# Antibody Fv variants against a bacterial YkgJ family cysteine cluster protein

Target, the YkgJ family protein: MKHTLCHRSELDDTRTWHRFHKGMCDECHACCCTMPVEVWLPDLIRMGLVDEFEAEGPAKQIAKRLTQARVVDQFNHASGVFILARRANGDCIYLTRDTRRCSIYEQRPQTCRNHPQKGPRPGFCAFRSKRTDTSPAED

Starting Fv: VH: QVQLQQWGAGLLKPSETLSLTCAVYGGSFSGYFWSWIRQPPGKGLEWIGEIYHSGNTNYNPSLKSRVTMSVDTSKNQFSLKVSSVTAADTAVYFCARLGLYLQDFDVWGKGTTVTVSS VL: QSVLTQPPSASGTPGQRVSISCSGSSSISRAGFVWWYQQLPGTAPKLLIFENNNRPSGVPDRFSGSKSGTSASLAISGLRSEDEADYYCAALDVSTVSWVFGTGTKVTVL

Here is the predicted structure of the unmutated complex.
């Protein structure tokens, strides 16, 4: 099932995004981890998914292997960009299911390191608070 | 509630070919990876390989030269062959499904004991 | 050739904490995920932990998993007699597109 707190209409409209501040992600539902994550070959090497000798070989074979291993969803041959795999609910495969924290934070792709200082609206992110006062009627 | 039933010859002589079949009941065959996993007596689990309903396979590199898996989608079945068996192939052999959401082996057959005589 | 190494055994008395290590391929040591399975005698393995540290529904919270650097760990706190079983880590070796089970750890409750 798609995650009800991460609405595509809000993710696609940066005018609804919040100004980023340090520590914000600790309270966040991590809706940015439901967007496509672009990664490059150096990211894959840092993440331990591609060794340096393989990196000198054909990128198409790397893409085939990583797709079969369910780590990558797409590879763009013209640009050399990979898209990380997502679960059926739209979450990045590295987003922990209970805590919604990145399980590879120290090795995360440069795209994730640069967010939100770089992106569709620099300095703003699709923040969604984990701390909702939930009653059955507010779910 | 998906169930796996497995069968095949349980006693083999060295150099024969092990052949096992697993049938899937009560659930979808398509869209899943189906695995064979073995466990020698008193030892750990060893993944042998997996097959998708399309026939696409991935095998344990240490066994790849002797292993062939196949599917029969009309019967919701998948099969394992291990050629040139030795006493080292004596084990309980399980078929198993790789679950989509948790990517875990979430449904297992009851196991087939295969003994390769010395 | 990927190998996930576990200690062959671990033991404790009821109420104690037992930890089981798992180390191996580059997939486990960097961006990889680790699963943990419990196998009671005569049964098929049962999932305890998925994706490093997540418990599926029905697994007691005294089972916990972690991953740091080149190793993963399963911890059993408040050890109980029914925890006596074999425990296996597992990971998908991305380089060979193959599942690898750990060597297994027999937990004994003294």
């Amino acid at each position: 099932m798609k995650h009800t707190l991460c609405h595509r209409s809000e993710l696609d409209d940066t005018r609804t995004w919040h100004r980023f501040h340090k520590g914000m992600c600790d309270e966040c539902h991590a809706c940015c981890c439901t967007m496509p994550v672009e990664v490059w070959l150096p990211d894959l090497i840092r993440m331990g998914l591609v060794d340096e000798f393989e990196a000198e070989g054909p990128a198409k074979q790397i893409a085939k292997r990583l797709t079969q291993a369910r780590v990558v969803d797409q590879f763009n041959h013209a640009s050399g960009v990979f898209i990380l795999a997502r679960r059926a609910n739209g979450d990045c495969i590295y987003l922990t299911r209970d805590t919604r924290r990145c399980s590879i934070y120290e090795q995360r792709p440069q795209t994730c390191r640069n967010h939100p200082q770089k992106g569709p609206r620099p300095g703003f992110c699709a923040f969604r608070s984990k701390r909702t006062d939930t009653s059955p009627a507010e779910d | 509630q998906v169930q796996l039933q497995q069968w095949g010859a349980g006693l083999l002589k060295p150099s024969e070919t092990l052949s096992l079949t697993c049938a899937v009941y009560g659930g979808s065959f398509s869209g899943y990876f189906w695995s064979w996993i073995r466990q020698p007596p008193g030892k750990g689990l060893e993944w042998i390989g997996e097959i998708y309903h399309s026939g696409n396979t991935n095998y344990n590199p240490s066994l790849k030269s002797r292993v062939t898996m196949s599917v029969d989608t009309s019967k919701n079945q998948f099969s394992l062959k291990v050629s040139s068996v030795t006493a080292a192939d004596t084990a309980v052999y399980f078929c198993a499904r790789l679950g989509l959401y948790l990517q875990d082996f979430d449904v297992w057959g009851k196991g087939t004991t295969v003994t390769v005589s010395s | 050739q990927s190998v996930l190494t576990q200690p062959p055994s671990a033991s404790g008395t009821p109420g104690q904490r037992v930890s089981i290590s798992c180390s191996g391929s580059s997939s486990i040591s960097r961006a990889g995920f680790v699963w943990w399975y419990q196998q009671l005698p005569g049964t098929a393995p049962k999932l305890l932990i998925f994706e490093n540290n997540n418990r599926p529904s029905g697994v007691p919270d005294r089972f916990s998993g972690s991953k740091s650097g080149t190793s993963a760990s399963l911890a059993i706190s408040g050890l109980r007699s029914e925890d006596e079983a074999d425990y296996y880590c597992a990971a998908l070796d991305v380089s060979t597109v193959s599942w690898v089970f750990g060597t297994g750890t027999k937990v004994t409750v003294l």

Binder residues carry the prefix H: (heavy chain) or L: (light chain), and target residues have none. Numbering runs sequentially along each chain and follows no antibody scheme. All structures and changes in binding here are computed, and none is measured.

The site combines exposed arginines with nonpolar patches, largely on loops. In the starting model, R70 forms a salt bridge with H:E50 and lies against H:F33. R87 and R97 pair with L:E51, and R97 also meets H:Y101 and the framework residue L:F50. CDR-L1 covers M47, L49, I93 and Y94, while CDR-L3 rests on L49 and the helical residues R65, Q68 and A69. The starting Fv serves as the current lead until a variant outranks it.

## CDR-H2 beside Q68

Following H:N56I, the Fv is predicted to bind about as strongly as before. The asparagine only grazes Q68, and so does the isoleucine. Trading an amide for a branched hydrocarbon adds no real contact at this edge of the site, and the mutation is not kept.

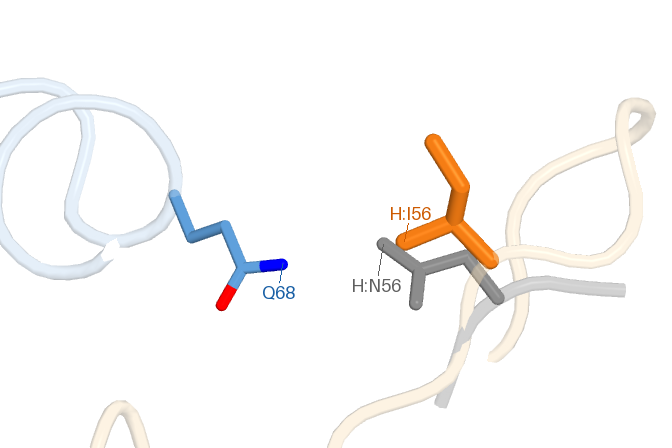
H:N56I beside target Q68, with the old side chain in gray, the new one in orange and the target in blue. In every panel, a dashed line is a polar contact in that particular model; a bond that most other predictions lack is treated as absent in the text.

Benchmarked against the current lead, the H:N56H variant ranks far lower for predicted binding. Where asparagine brushes Q68, histidine leaves the Fv without a reliable placement on the target, so its contacts cannot be read. A rigid ring may be harder to accommodate here than asparagine or isoleucine.

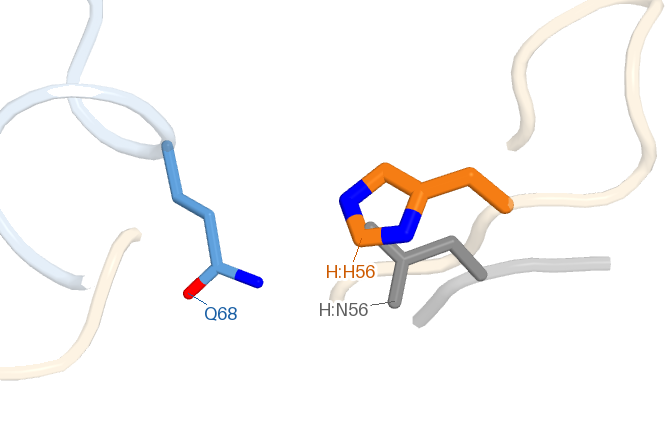
H:N56H, shown with target Q68.

According to the prediction, the H:N56Y variant binds far worse than the current lead. The glancing contact with Q68 again gives way to an uncertain complex. Both rings fare badly while isoleucine is tolerated, which suggests a limit on shape more than a need for polarity. H:N56 stays.

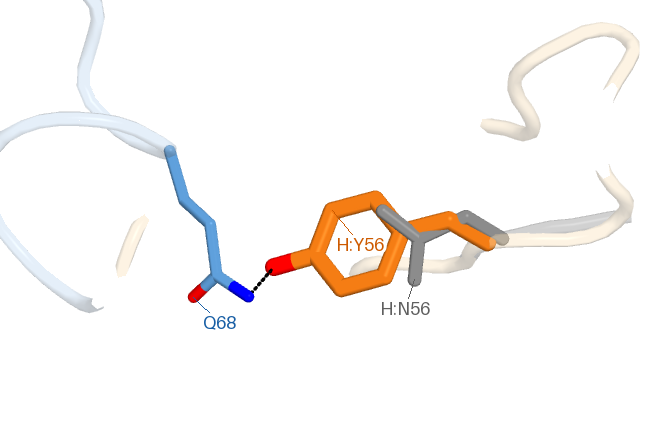
H:N56Y, shown with target Q68.

## The light chain around R87 and Y94

Next to the current lead, the L:E51D variant is expected to bind far worse. The CDR-L2 glutamate forms salt bridges with R87 and R97, whereas the aspartate variant has no dependable bound structure. Aspartate keeps the charge but is one methylene shorter, so reach is the likely problem. The glutamate is retained.

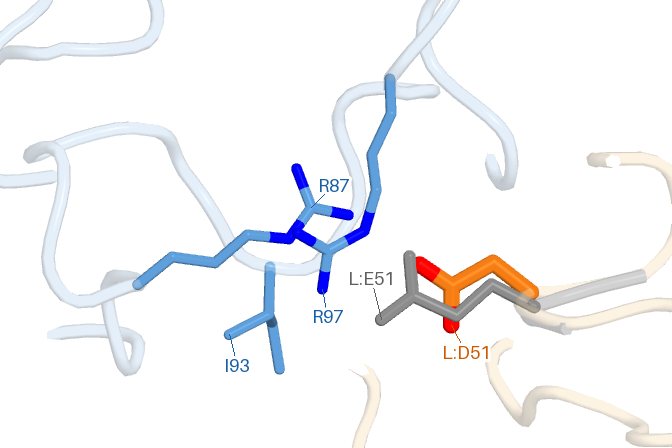
The L:E51D variant laid onto the earlier design's pose, with target R87, I93 and R97.

Following L:F33W, modelled binding is much weaker. The CDR-L1 phenylalanine sits against I93 and Y94, and with tryptophan the Fv cannot be placed with confidence. Both side chains are aromatic, so the larger indole may simply not fit this patch. L:F33 stays.

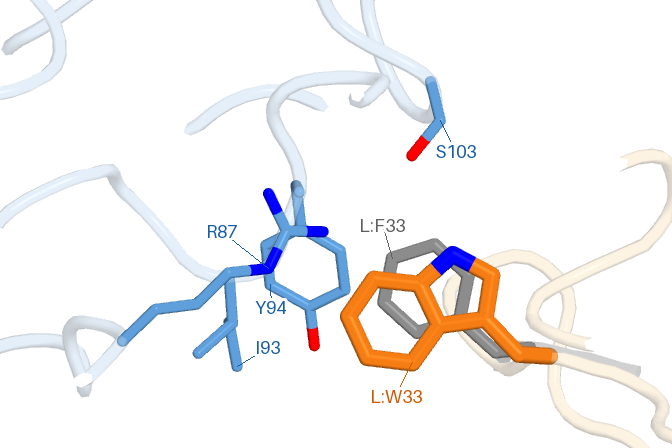
L:F33W among target R87, I93, Y94 and S103.

## CDR-L3

Benchmarked against the current lead, the L:T96I variant ranks higher for predicted binding. Neither threonine nor isoleucine holds a lasting contact with the target, so the contacts do not explain the gain. An indirect effect on the loop carrying L:V94 and L:V97 is possible but unproven. L:T96I is carried forward.

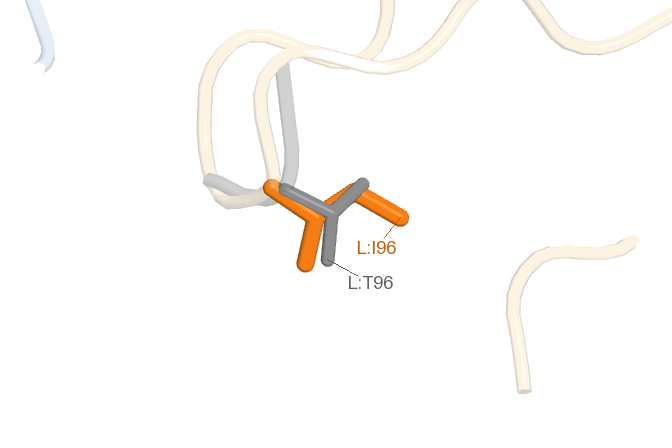
L:T96I, with no target residue close enough to draw.

## The heavy chain at R70 and R97

According to the prediction, the H:F33Y+H:L102D variant binds better than the current lead. In CDR-H1, tyrosine lies against R70 as phenylalanine does. In CDR-H3, a leucine that hardly reaches R97 becomes an aspartate that forms a salt bridge with it, a natural match for an exposed positive charge.

Elsewhere, H:Y101 gains a backbone hydrogen bond to R87 and contact with A88, and L:R30 gains a hydrogen bond to the I45 backbone. L:E51 loses its salt bridge with R97 in this model. The new charge pair is a plausible contributor, but neither mutation is tested alone, so neither can take the credit. Both enter the current lead.

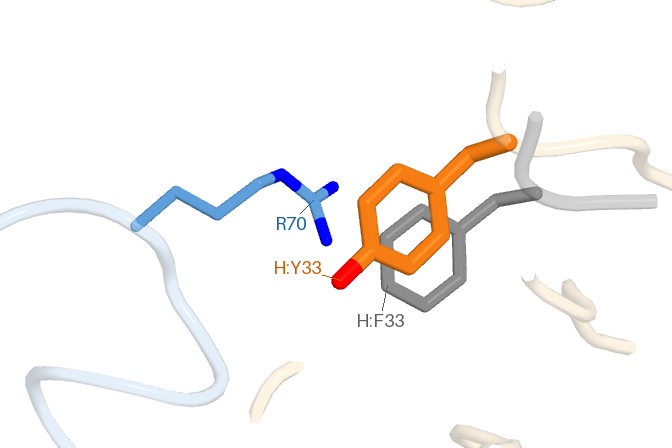
H:F33Y, shown with target R70.

## CDR-L1 along G48

Next to the current lead, the L:R30Y variant is predicted to bind better. Arginine donates hydrogen bonds to the backbone of I45 and R46, while tyrosine settles against I104 and Q107. A broad, neutral ring may suit that surface, and it removes a positive charge from a binder facing an arginine-rich site.

The heavy chain's contacts change too. H:L100 gains a backbone hydrogen bond to R70, and H:Y101 now leans on R70 and hydrogen-bonds to D73, giving up its backbone bond to R87 and its contact with A88. In the light chain, L:F33 loses touch with I93. The benefit may therefore be spread across the interface. L:R30Y is kept.

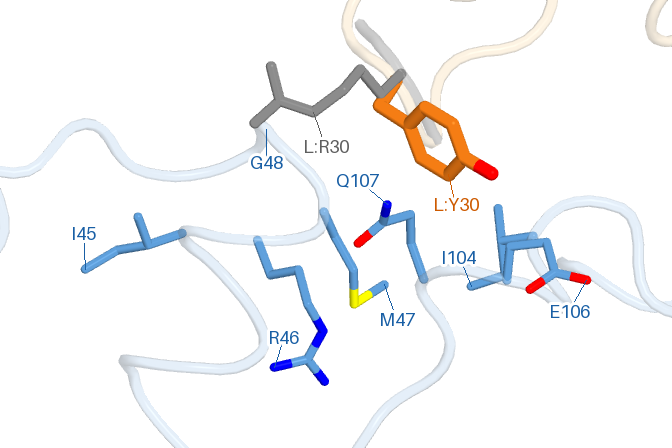
L:R30Y with nearby target residues, including I45, R46, I104 and Q107.

Following L:S29D+L:F33P, computed binding is far weaker. In the current lead, L:S29 rests on G48, and L:F33 on Y94 and S103. The variant yields no trustworthy arrangement to compare with these. Proline removes the aromatic ring and constrains the backbone, while aspartate brings charge to a close contact. Either could be responsible, and both are dropped.

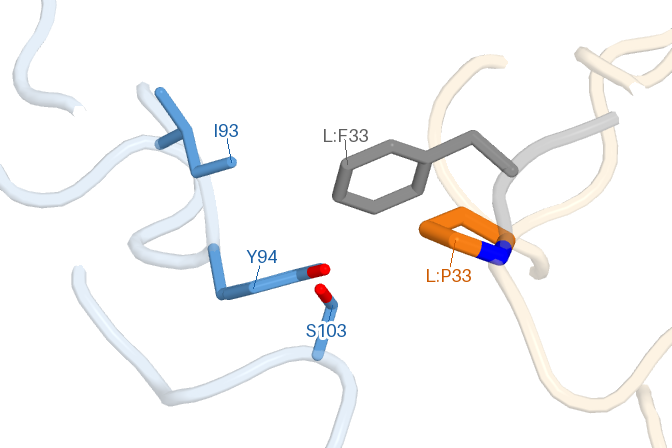
L:F33P, shown with target I93, Y94 and S103.

Benchmarked against the current lead, the L:S29W variant ranks far lower for predicted binding. Serine fits against G48, but tryptophan finds no stable partner. L:V94 picks up V71, while H:L100 loses its bond to R70 and H:Y101 loses R70 and D73. These distant losses suggest that bulk here shifts how the whole Fv sits. The serine stays.

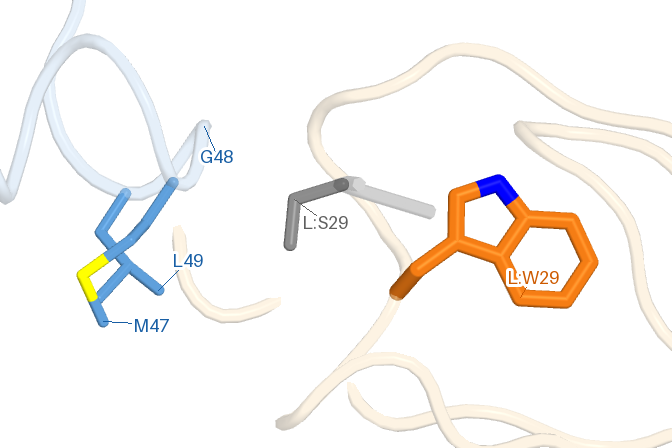
L:S29W, shown with target M47, G48 and L49.

## CDR-H3 and CDR-L3 at R70 and R65

According to the prediction, the H:L100D+L:V94D variant binds far worse than the current lead. H:D100 loses the leucine's backbone hydrogen bond to R70 and makes no persistent contact. L:D94 keeps the backbone bond to R65 and adds a salt bridge with it, but gives up the valine's nonpolar contact with L49 and A69.

H:Y101 also loses R70, D73 and A85, although L:F33 regains I93. The new salt bridge apparently cannot offset these losses. The cost cannot be divided between the mutations, and neither is kept.

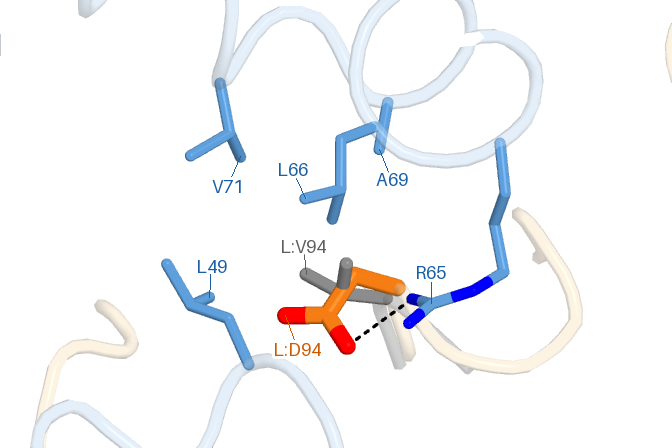
L:V94D among target L49, R65, L66, A69 and V71.

Next to the current lead, the H:L100E variant is expected to bind far worse. The backbone bond to R70 disappears, and glutamate engages nothing consistently despite the arginines in the site. H:Y101 again loses R70, D73 and A85, while L:V94 gains V71. Both variants with an acid at this position share these losses, so leucine probably helps hold CDR-H3 in a shape that presents H:Y101. H:L100 is retained.

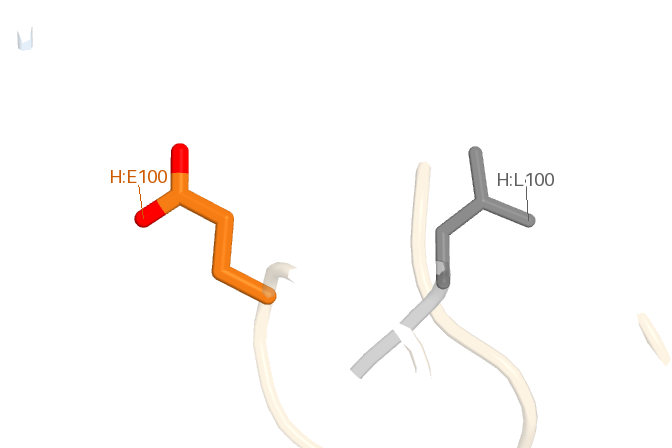
H:L100E with the old binder laid onto the new pose and no target residue close enough to draw.

## CDR-L1 against M47 and Y94

Following L:A31L, the Fv is predicted to bind more weakly. Alanine nestles against M47 and Y94 and shares a backbone-to-backbone hydrogen bond with M47. Leucine still touches M47 and reaches I104 and Q107, but loses Y94 and the hydrogen bond. L:S29 also loses G48, L:Y30 loses Q107 and H:Y101 loses I93. The larger side chain seems to lift the loop and compete with L:Y30 for the same surface. The alanine stays.

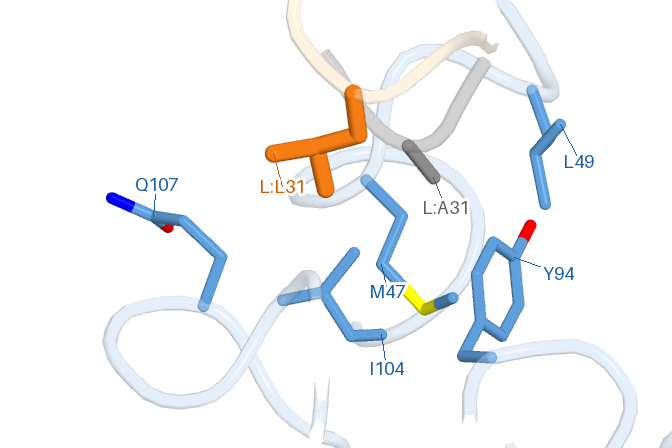
L:A31L among target M47, L49, Y94, I104 and Q107.

Benchmarked against the current lead, the L:F33I variant ranks far lower for predicted binding. Phenylalanine lies against Y94 and S103, whereas isoleucine leaves the bound geometry unresolved. Taken with the tryptophan and proline-containing variants, this suggests that the position depends on the size and flatness of a phenyl ring, and that hydrophobicity alone is insufficient. L:F33 is retained.

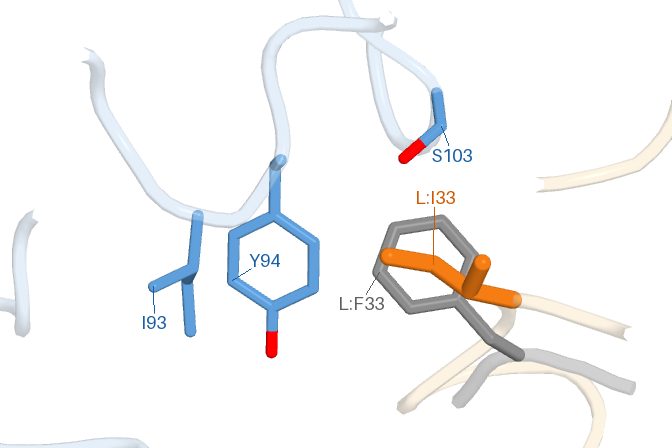
L:F33I, shown with target I93, Y94 and S103.

## The whole interface

The best design overall carries H:F33Y+H:L102D+L:R30Y+L:T96I. It ranks far above the start for predicted binding, and its interface is modelled with confidence.

Final Fv: VH: QVQLQQWGAGLLKPSETLSLTCAVYGGSFSGYYWSWIRQPPGKGLEWIGEIYHSGNTNYNPSLKSRVTMSVDTSKNQFSLKVSSVTAADTAVYFCARLGLYDQDFDVWGKGTTVTVSS VL: QSVLTQPPSASGTPGQRVSISCSGSSSISYAGFVWWYQQLPGTAPKLLIFENNNRPSGVPDRFSGSKSGTSASLAISGLRSEDEADYYCAALDVSIVSWVFGTGTKVTVL

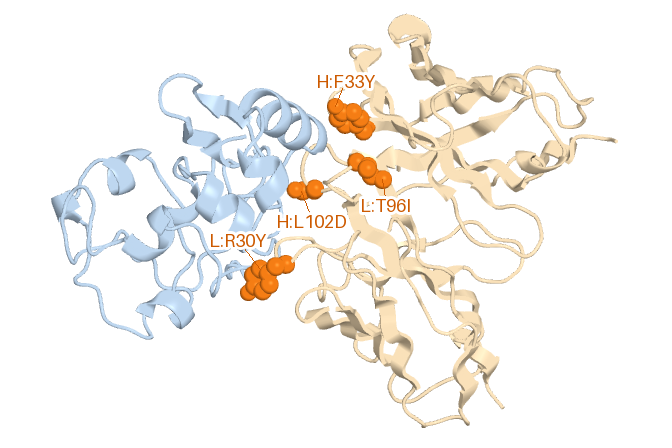
The final complex, with the target in pale blue, the binder in pale orange and the side chains that differ from the start as orange spheres.

The predictions favor acids placed within reach of the target's arginines. In the final model, H:E50 pairs with R70, H:D102 and L:E51 each pair with R87 and R97, and H:D104 also pairs with R97. R70 is further held by H:Y33, H:Y101, H:Q103 and the backbone of H:L100. H:Y101 combines a hydrogen bond to D73 with packing on A85, R86, R87 and I93, a dual role suited to tyrosine.

On the light chain they favor closely matched shapes: small residues at L:29 and L:31, tyrosine at L:30 and phenylalanine at L:33. Nonpolar L:L92, L:V94 and L:V97 cover the helix around A69, and isoleucine is preferred to threonine at L:96 without a steady contact of its own.

They disfavor aromatic rings at H:56, a shorter acid at L:51, added bulk at L:29 or L:31, the tested replacements of L:F33, and an acid at H:100. Aspartate at L:94 is suspect, though tested only in combination. Even on this arginine-rich surface, added negative charge appears useful only where it preserves the surrounding packing and backbone hydrogen bonds.